# Shaping a nanobody against a Venturia Lsm domain-containing protein

The target is an Lsm domain-containing protein from Venturia: MDPYTYLMQFVNQTLRIEIHDERFFIGRLKCVDQGCNLILVGTHEYRPPTDVQDQRRLITLGRHPTGHIPYESRFVGLVVIPKTQQRRLELEQQASDTNARAPFQLSPHGDHREPLRLV

The starting binder is a nanobody, numbered sequentially along its chain: QVQLVESGGGLVQAGGSLRLSCAASGRTSGISTMAWFRQAPGKEREFVAAVYLNGSAKYADSVKGRFTISRDNAKNTVFLQMNSLKPEDTAVYYCAARRILTLRLSEEEFAYWGQGTQVTVSS

Modelled complex:
């Protein structure tokens, strides 16, 4: 299965996409082209705080006040993520319960695993 | 945050069949790939089979044609049907899962692991 065909199975799914400058985007995958460039809709951009490295250190030590790094978010709507910017792609976890839904909030831990290779 | 529980292991005679199950619980909506690995005594853990979200599967060469991996309608349970079992299939079988979107199937790509279930094939 080639990378394009693989990514097509996630059309209309919500993805979390980290790019190489440590920002990440959460949005619904609308399109994938043959170069594996991604078009997201309903997308929020998340920026790390300036002290993100200090906060990661505290998480590693088990001393972080909340256990989560608060990223600054903004709505960006429609966005194109070039393949060359894609550091790591994940299916975004969604609450599937019917309880009152909390506003969308992100405080993801930094993940320093090796960059994603879409071979 | 994802918990995996294997079941269906046991003792079976060579040539027999066994069906393993793996149920995922917790925050399962983001699972992209589920897989089976196994580890025989004195050997490294090895890949057995994987199923991608769209139902397509990959198998190790040693099990092709004898084992079948599948997901049920709930998409968070995976099965391994093992037919024509050989003594060489004796191992602890581990269920694994991940959120990342990659085609690679090395064990480093999997974040969630079960405790394992023993399969013993006697001659």
């Amino acid at each position: 299965m080639d990378p394009y065909t693989y990514l097509m199975q996630f059309v209309n799914q919500t993805l979390r996409i980290e790019i190489h400058d440590e920002r990440f985007f959460i949005g619904r995958l609308k399109c994938v082209d043959q170069g594996c460039n991604l078009i997201l809709v309903g997308t929020h951009e998340y920026r790390p705080p300036t002290d993100v490295q200090d906060q990661r250190r505290l998480i590693t030590l088990g001393r972080h006040p909340t256990g989560h790094i608060p990223y600054e978010s903004r709505f960006v709507g429609l966005v194109v993520i070039p393949k060359t910017q894609q550091r790591r792609l994940e299916l975004e976890q969604q609450a599937s319960d019917t309880n009152a839904r909390a506003p969308f909030q992100l405080s993801p831990h930094g993940d320093h695993r090796e960059p994603l290779r879409l071979v | 945050q994802v918990q995996l529980v294997e079941s269906g292991g046991g003792l079976v005679q060579a040539g027999g069949s066994l069906r393993l199950s793996c149920a995922a619980s917790g925050r399962t909506s983001g699972i992209s790939t589920m897989a089976w690995f196994r580890q025989a005594p004195g050997k490294e853990r090895e890949f057995v089979a994987a199923v991608y979200l769209n139902g397509s599967a990959k198998y190790a060469d040693s099990v092709k044609g004898r084992f079948t991996i599948s997901r049920d309608n709930a998409k968070n349970t995976v099965f391994l049907q093992m037919n024509s079992l050989k003594p060489e299939d004796t191992a602890v079988y581990y269920c694994a899962a991940r959120r990342i979107l990659t085609l690679r199937l090395s064990e480093e790509e999997f974040a969630y692991w079960g405790q394992g279930t023993q399969v013993t094939v006697s001659s």

All structures and effects on binding here are computed estimates, untested by experiment.

## Round 1

Could A111Q, in the binder's CDR3, boost affinity for the target? No, predicted binding stays about level. Ala111 only grazes the target's Arg113, while the longer, polar glutamine hydrogen-bonds to the target's Glu90. Elsewhere, binder Ile100 loses its packing on Glu90 and binder Leu101 its packing on the target's Tyr6, which may cancel the gain. We keep the starting sequence as the working design.

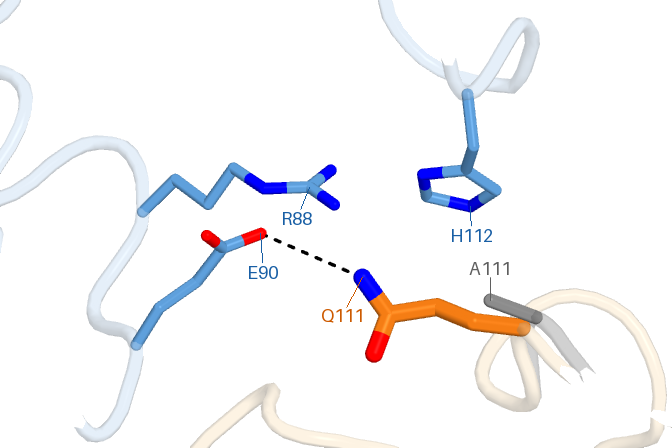
A111Q near the target's Arg88, Glu90 and His112, with the old binder laid onto the new pose, the old side chain gray, the new one orange and target residues blue. Dashes in these pictures mark polar contacts in a single prediction; the description keeps to bonds found in a majority of the models.

## Round 2

Is complex formation favoured or disfavoured by R27Y in CDR1? Neither, by prediction. Arg27 has no lasting contact with the target, and tyrosine merely brushes the target's Glu114. Binder Leu101 and Thr102 lose contacts with the target's Tyr6, at no evident net cost. Arg27 stays.

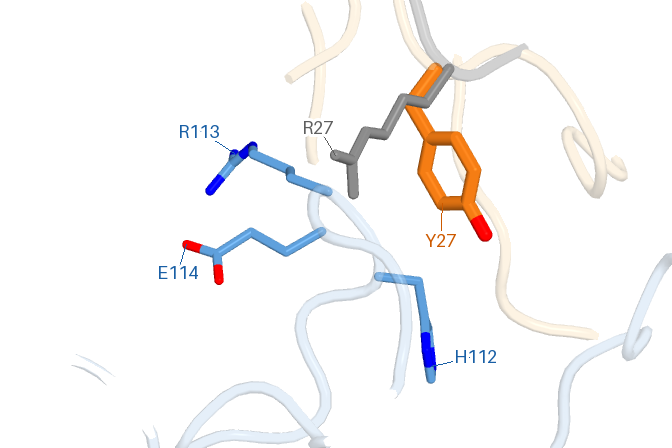
R27Y near the target's His112, Arg113 and Glu114, with the old binder laid onto the new pose.

## Round 3

Would you expect T28N in CDR1 with L101D in CDR3 to destabilise the complex? Yes, the predicted loss is large, and no reliable binding pose emerges. Thr28 makes no steady contact. Leu101, however, packs against the target's Tyr6, Phe10, Leu15, Leu89 and Glu90, and forms a backbone hydrogen bond with Leu89. Putting a carboxylate among those mostly hydrophobic side chains should be costly, so L101D is the likelier culprit, though the pair cannot be separated. Both are dropped.

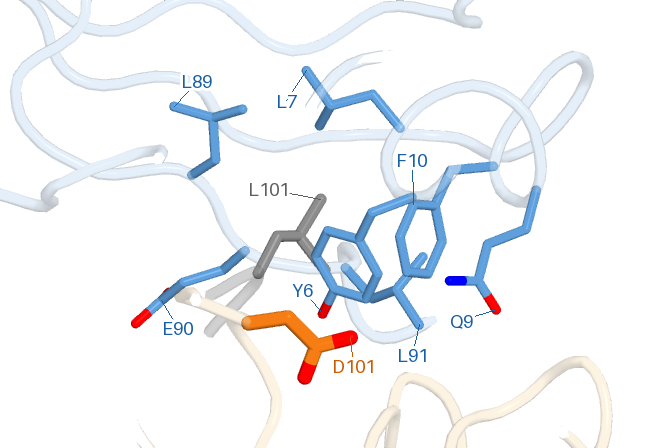
L101D laid onto the earlier pose, among the target's Tyr6, Leu7, Gln9, Phe10, Leu89, Glu90 and Leu91.

## Round 4

Could G30S in CDR1 with L101A boost affinity? No, predicted binding falls sharply, again without a dependable pose. Gly30 only skims the target's Leu91 and Glu92. Alanine at binder position 101 brings no charge, but it would leave much of leucine's hydrophobic pocket empty, a plausible reason for the loss. Neither change is kept.

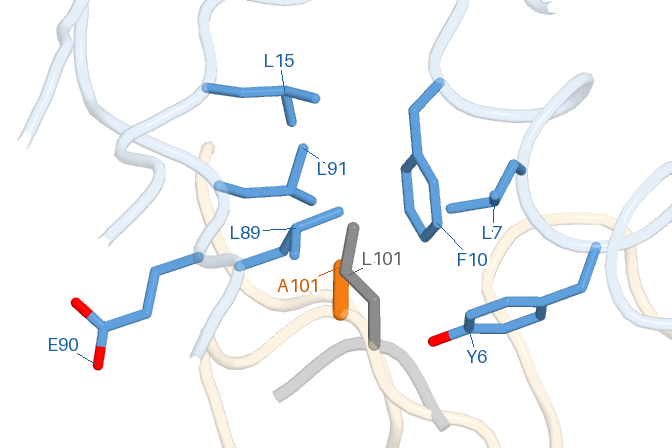
L101A among the target's Tyr6, Leu7, Phe10, Leu15, Leu89, Glu90 and Leu91.

## Round 5

Does N54R in CDR2 favour or disfavour the complex? It is predicted to favour it. Asn54 packs on the target's helical Gln9 and hydrogen-bonds to it through the binder's backbone. Arginine keeps the packing and donates a hydrogen bond to Gln9's backbone, which its long side chain is well suited to reach. Binder Arg104 also loses its contact with the target's Arg117, perhaps easing repulsion between like charges. N54R joins the working design.

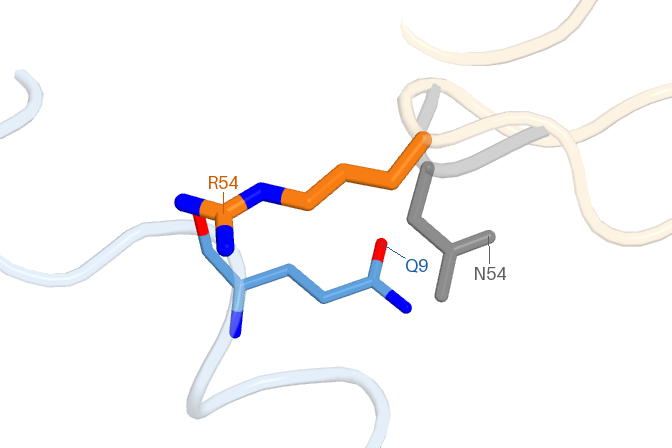
N54R beside the target's Gln9, with the old binder laid onto the new pose.

## Round 6

Would I31M in CDR1 with Y112E in CDR3 destabilise the complex? Yes, the model predicts weaker binding. Ile31 lightly touches the target's Leu91 and Gln94, methionine touches only Leu91, and neither residue at binder position 112 holds a contact. Farther away, binder Leu103 loses its packing on the target's Met1 and Asp2. The effect may be indirect, and the contacts do not tell us which change causes it. Both are discarded.

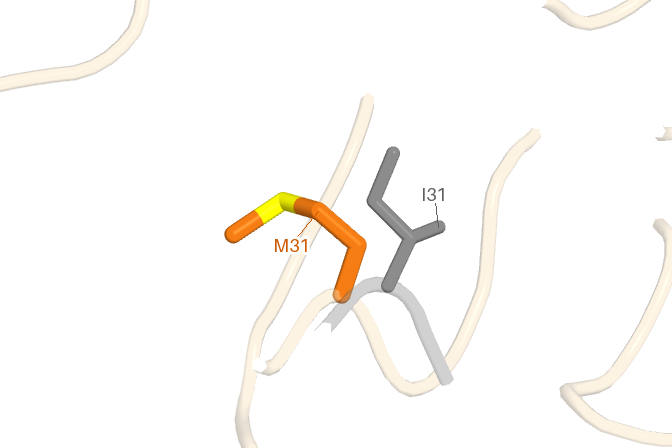
I31M, with no target residue close enough to be drawn.

## Round 7

Could R54N with A57T, both in CDR2, strengthen binding? No, predicted binding drops. Asn54 still contacts the target's Gln9 but gives up arginine's bond to its backbone, while binder position 57 stays clear of the target with either side chain. The pose shifts, and binder Leu101 stops packing on the target's Leu91. The result fits the preference for arginine in round 5, although threonine may contribute. The working design stands.

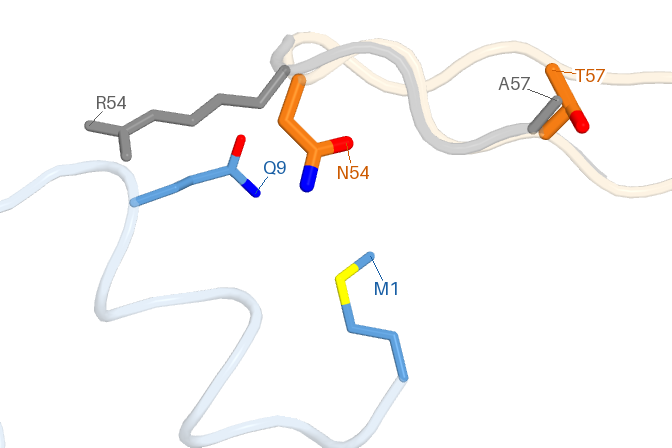
R54N and A57T with the target's Met1 and Gln9.

## Round 8

Is complex formation favoured or disfavoured by G30S alone? Favoured, according to the prediction. Where glycine only skimmed the surface, serine packs on the target's Glu92. Its neighbours engage too: binder Arg27 packs on the target's Gln93, and binder Ser29 packs on the target's Gln94 and hydrogen-bonds to its backbone. Serine is less flexible than glycine and may steady CDR1 against the end of this target strand. We carry G30S forward, and can now infer that L101A drove the loss in round 4.

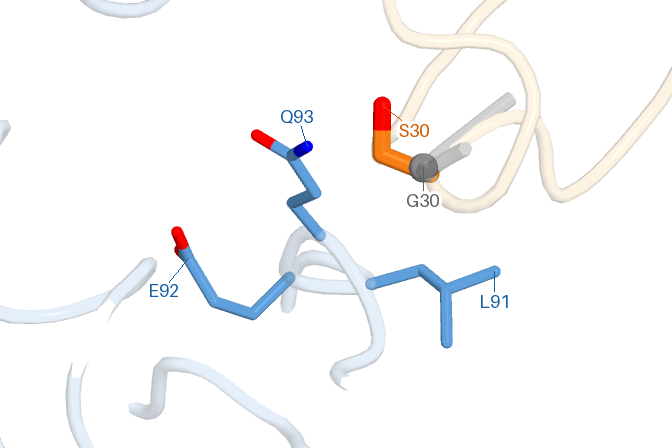
G30S beside the target's Leu91, Glu92 and Gln93.

## Round 9

Would you expect R27Y to destabilise the present complex? Yes, this time the computed binding is weaker. Tyrosine keeps arginine's packing on the target's Gln93 and adds the target's Asn99, but binder Ser30 loses the target's Glu92 and binder Leu101 loses the target's Tyr6. A change that was neutral in round 2 now costs something, perhaps because the ring disturbs a loop that has since settled against the target. Arg27 remains.

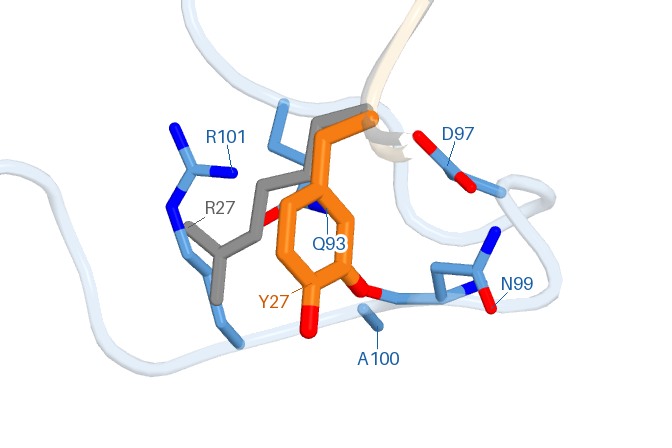
R27Y near the target's Gln93, Asp97, Asn99, Ala100 and Arg101, with the old binder laid onto the new pose.

## Round 10

Could Y52R in CDR2 boost affinity? No, predicted binding is much poorer, and the model cannot place the binder with confidence. Tyr52 rests against the target's Met1 and Tyr6. Arginine replaces a broad aromatic face with a flexible, charged chain, probably a poor match for this hydrophobic patch. Tyr52 stays.

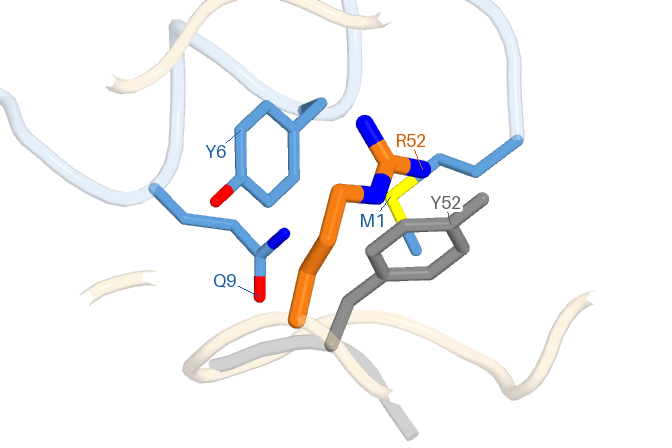
Y52R near the target's Met1, Tyr6 and Gln9.

## Round 11

Does L103F in CDR3 favour or disfavour the complex? It is predicted to disfavour it strongly, leaving no trustworthy pose. Leu103 nestles against the target's Met1, Pro3 and Tyr6. Phenylalanine is hydrophobic too, so the trouble is presumably the size and shape of its rigid ring. We keep leucine.

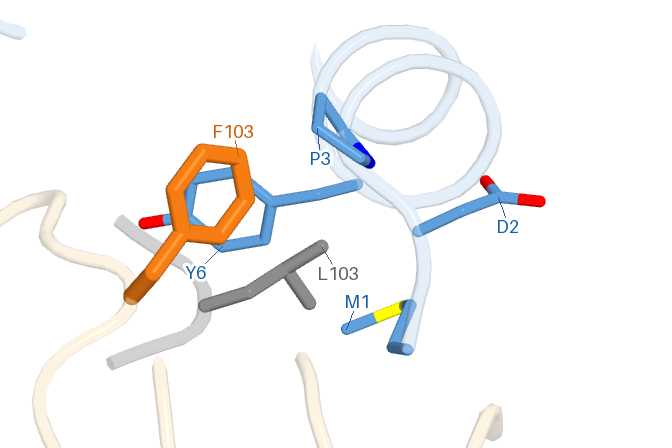
L103F near the target's Met1, Asp2, Pro3 and Tyr6.

## Round 12

Would L101F destabilise the complex? Yes, severely in the model, which finds no convincing pose. Binder Leu101 is now surrounded by the target's Tyr6, Phe10, Leu15, Leu89, Glu90 and Leu91. A ring may overfill this pocket and strain the backbone bond to Leu89. Together with the aspartate and alanine variants, this suggests that both size and hydrophobicity matter here. The change is dropped.

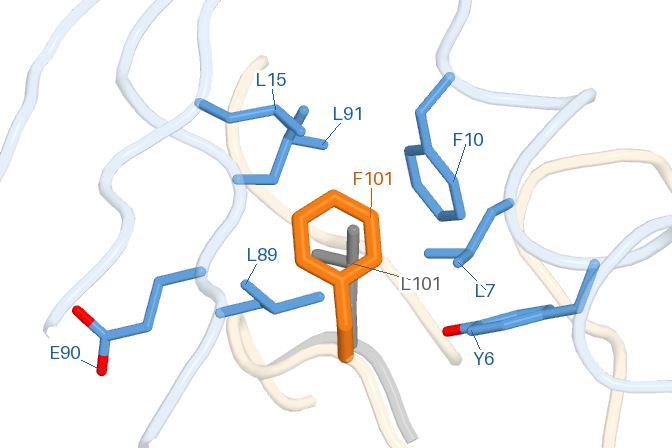
L101F laid onto the earlier pose, among the target's Tyr6, Leu7, Phe10, Leu15, Leu89, Glu90 and Leu91.

## Round 13

Could S30G with L103G improve binding? No, the predicted decline is steep, and the pose becomes uncertain. S30G removes serine's packing on the target's Glu92, while L103G removes the side chain lying on the target's Met1, Pro3 and Tyr6. Earlier designs held a pose with Gly30, so losing leucine is probably the heavier blow. Neither change survives.

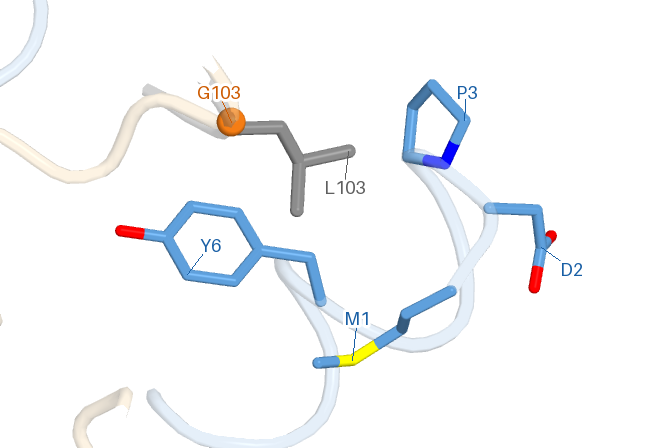
L103G laid onto the earlier pose, near the target's Met1, Asp2, Pro3 and Tyr6.

## Round 14

Is complex formation favoured or disfavoured by S56D in CDR2 together with L101I? The prediction is that it is favoured. Ser56 hardly reaches the target's Met1 and Gln9, whereas aspartate packs on Met1 and hydrogen-bonds to Gln9. Isoleucine, the same size as leucine but branched differently, keeps all its pocket contacts and the backbone bond to the target's Leu89.

The pose also shifts. Binder Ser29 now bonds backbone to backbone with the target's Gln94, binder Leu53 packs on that residue, and binder Arg27 leaves the target's Gln93. We cannot divide the credit between the two changes, and both enter the working design.

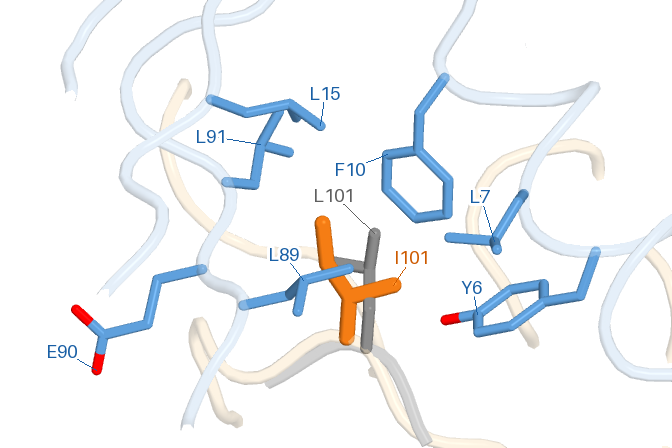
L101I among the target's Tyr6, Leu7, Phe10, Leu15, Leu89, Glu90 and Leu91.

## Round 15

Would you expect D56Q to destabilise the complex? No, predicted stability is about the same. Glutamine, like aspartate, packs on the target's Met1 and hydrogen-bonds to its Gln9. This suggests that a polar group within reach is enough, with no need for negative charge. With nothing gained, Asp56 stays.

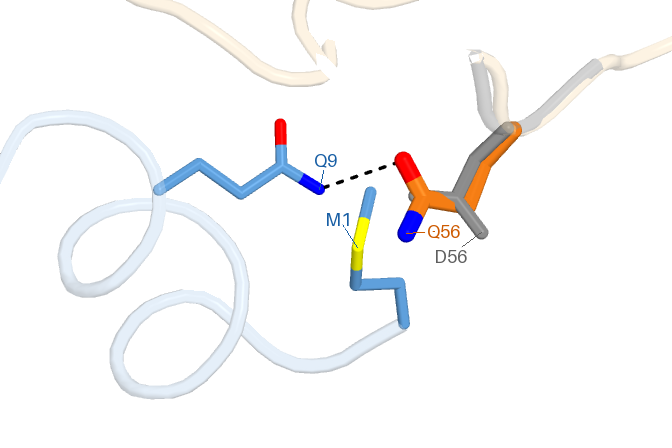
D56Q beside the target's Met1 and Gln9.

## Round 16

Could R27I in CDR1 with I100F in CDR3 boost affinity? No, predicted binding weakens. Arg27 now forms a salt bridge with the target's Glu92, hydrogen-bonds to its backbone and packs on the target's Pro103. Isoleucine does none of this and only brushes the target's Asp97. Phe100 keeps Ile100's packing on the target's Arg88 and adds Glu90, but the pose moves and binder Ser29 and Ser32 lose contacts. The loosening of CDR1 is a plausible cause, though neither change is isolated. Both are discarded.

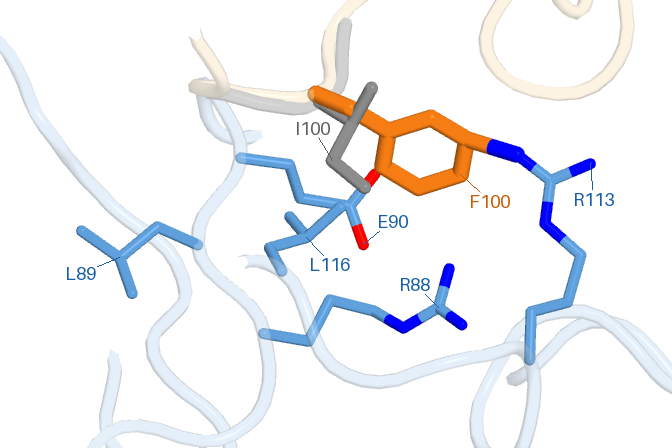
I100F near the target's Arg88, Leu89, Glu90, Arg113 and Leu116, with the old binder laid onto the new pose.

## What this target wants from a binder

The best design comes from round 14 and carries G30S, N54R, S56D and L101I. It is predicted to bind far better than the starting nanobody, with a confidently modelled interface.

Its sequence is: QVQLVESGGGLVQAGGSLRLSCAASGRTSSISTMAWFRQAPGKEREFVAAVYLRGDAKYADSVKGRFTISRDNAKNTVFLQMNSLKPEDTAVYYCAARRIITLRLSEEEFAYWGQGTQVTVSS

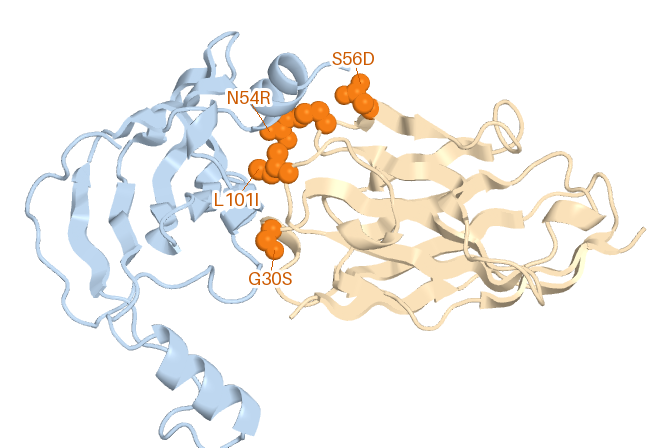
The whole final complex, with the target pale blue, the binder pale orange and the side chains that differ from the start as orange spheres.

The predictions favour a closely fitted hydrophobic centre. Binder position 101 takes isoleucine or leucine, lodged between the target's helix (Tyr6, Phe10) and strands (Leu15, Leu89 to Leu91). Binder Leu103 and Tyr52 cover the target's Met1 and Tyr6. Alongside them, binder positions 101 and 99 form backbone bonds with the target's Leu89 and Leu91.

Around that centre, the predictions favour polar partners. In CDR2, these are arginine at 54 and aspartate or glutamine at 56, both engaging the target's Gln9. In CDR1, serine at 30 is preferred to glycine, and Ser29 bonds to the target's Gln94. Binder Arg27 pairs with the target's Glu92, and binder Arg99 with both Glu90 and Glu92.

The predictions argue most strongly against charged, much smaller or bulkier side chains at binder position 101, phenylalanine or glycine at 103, and arginine at 52. They also discourage replacing Arg27 once CDR1 lies against the target.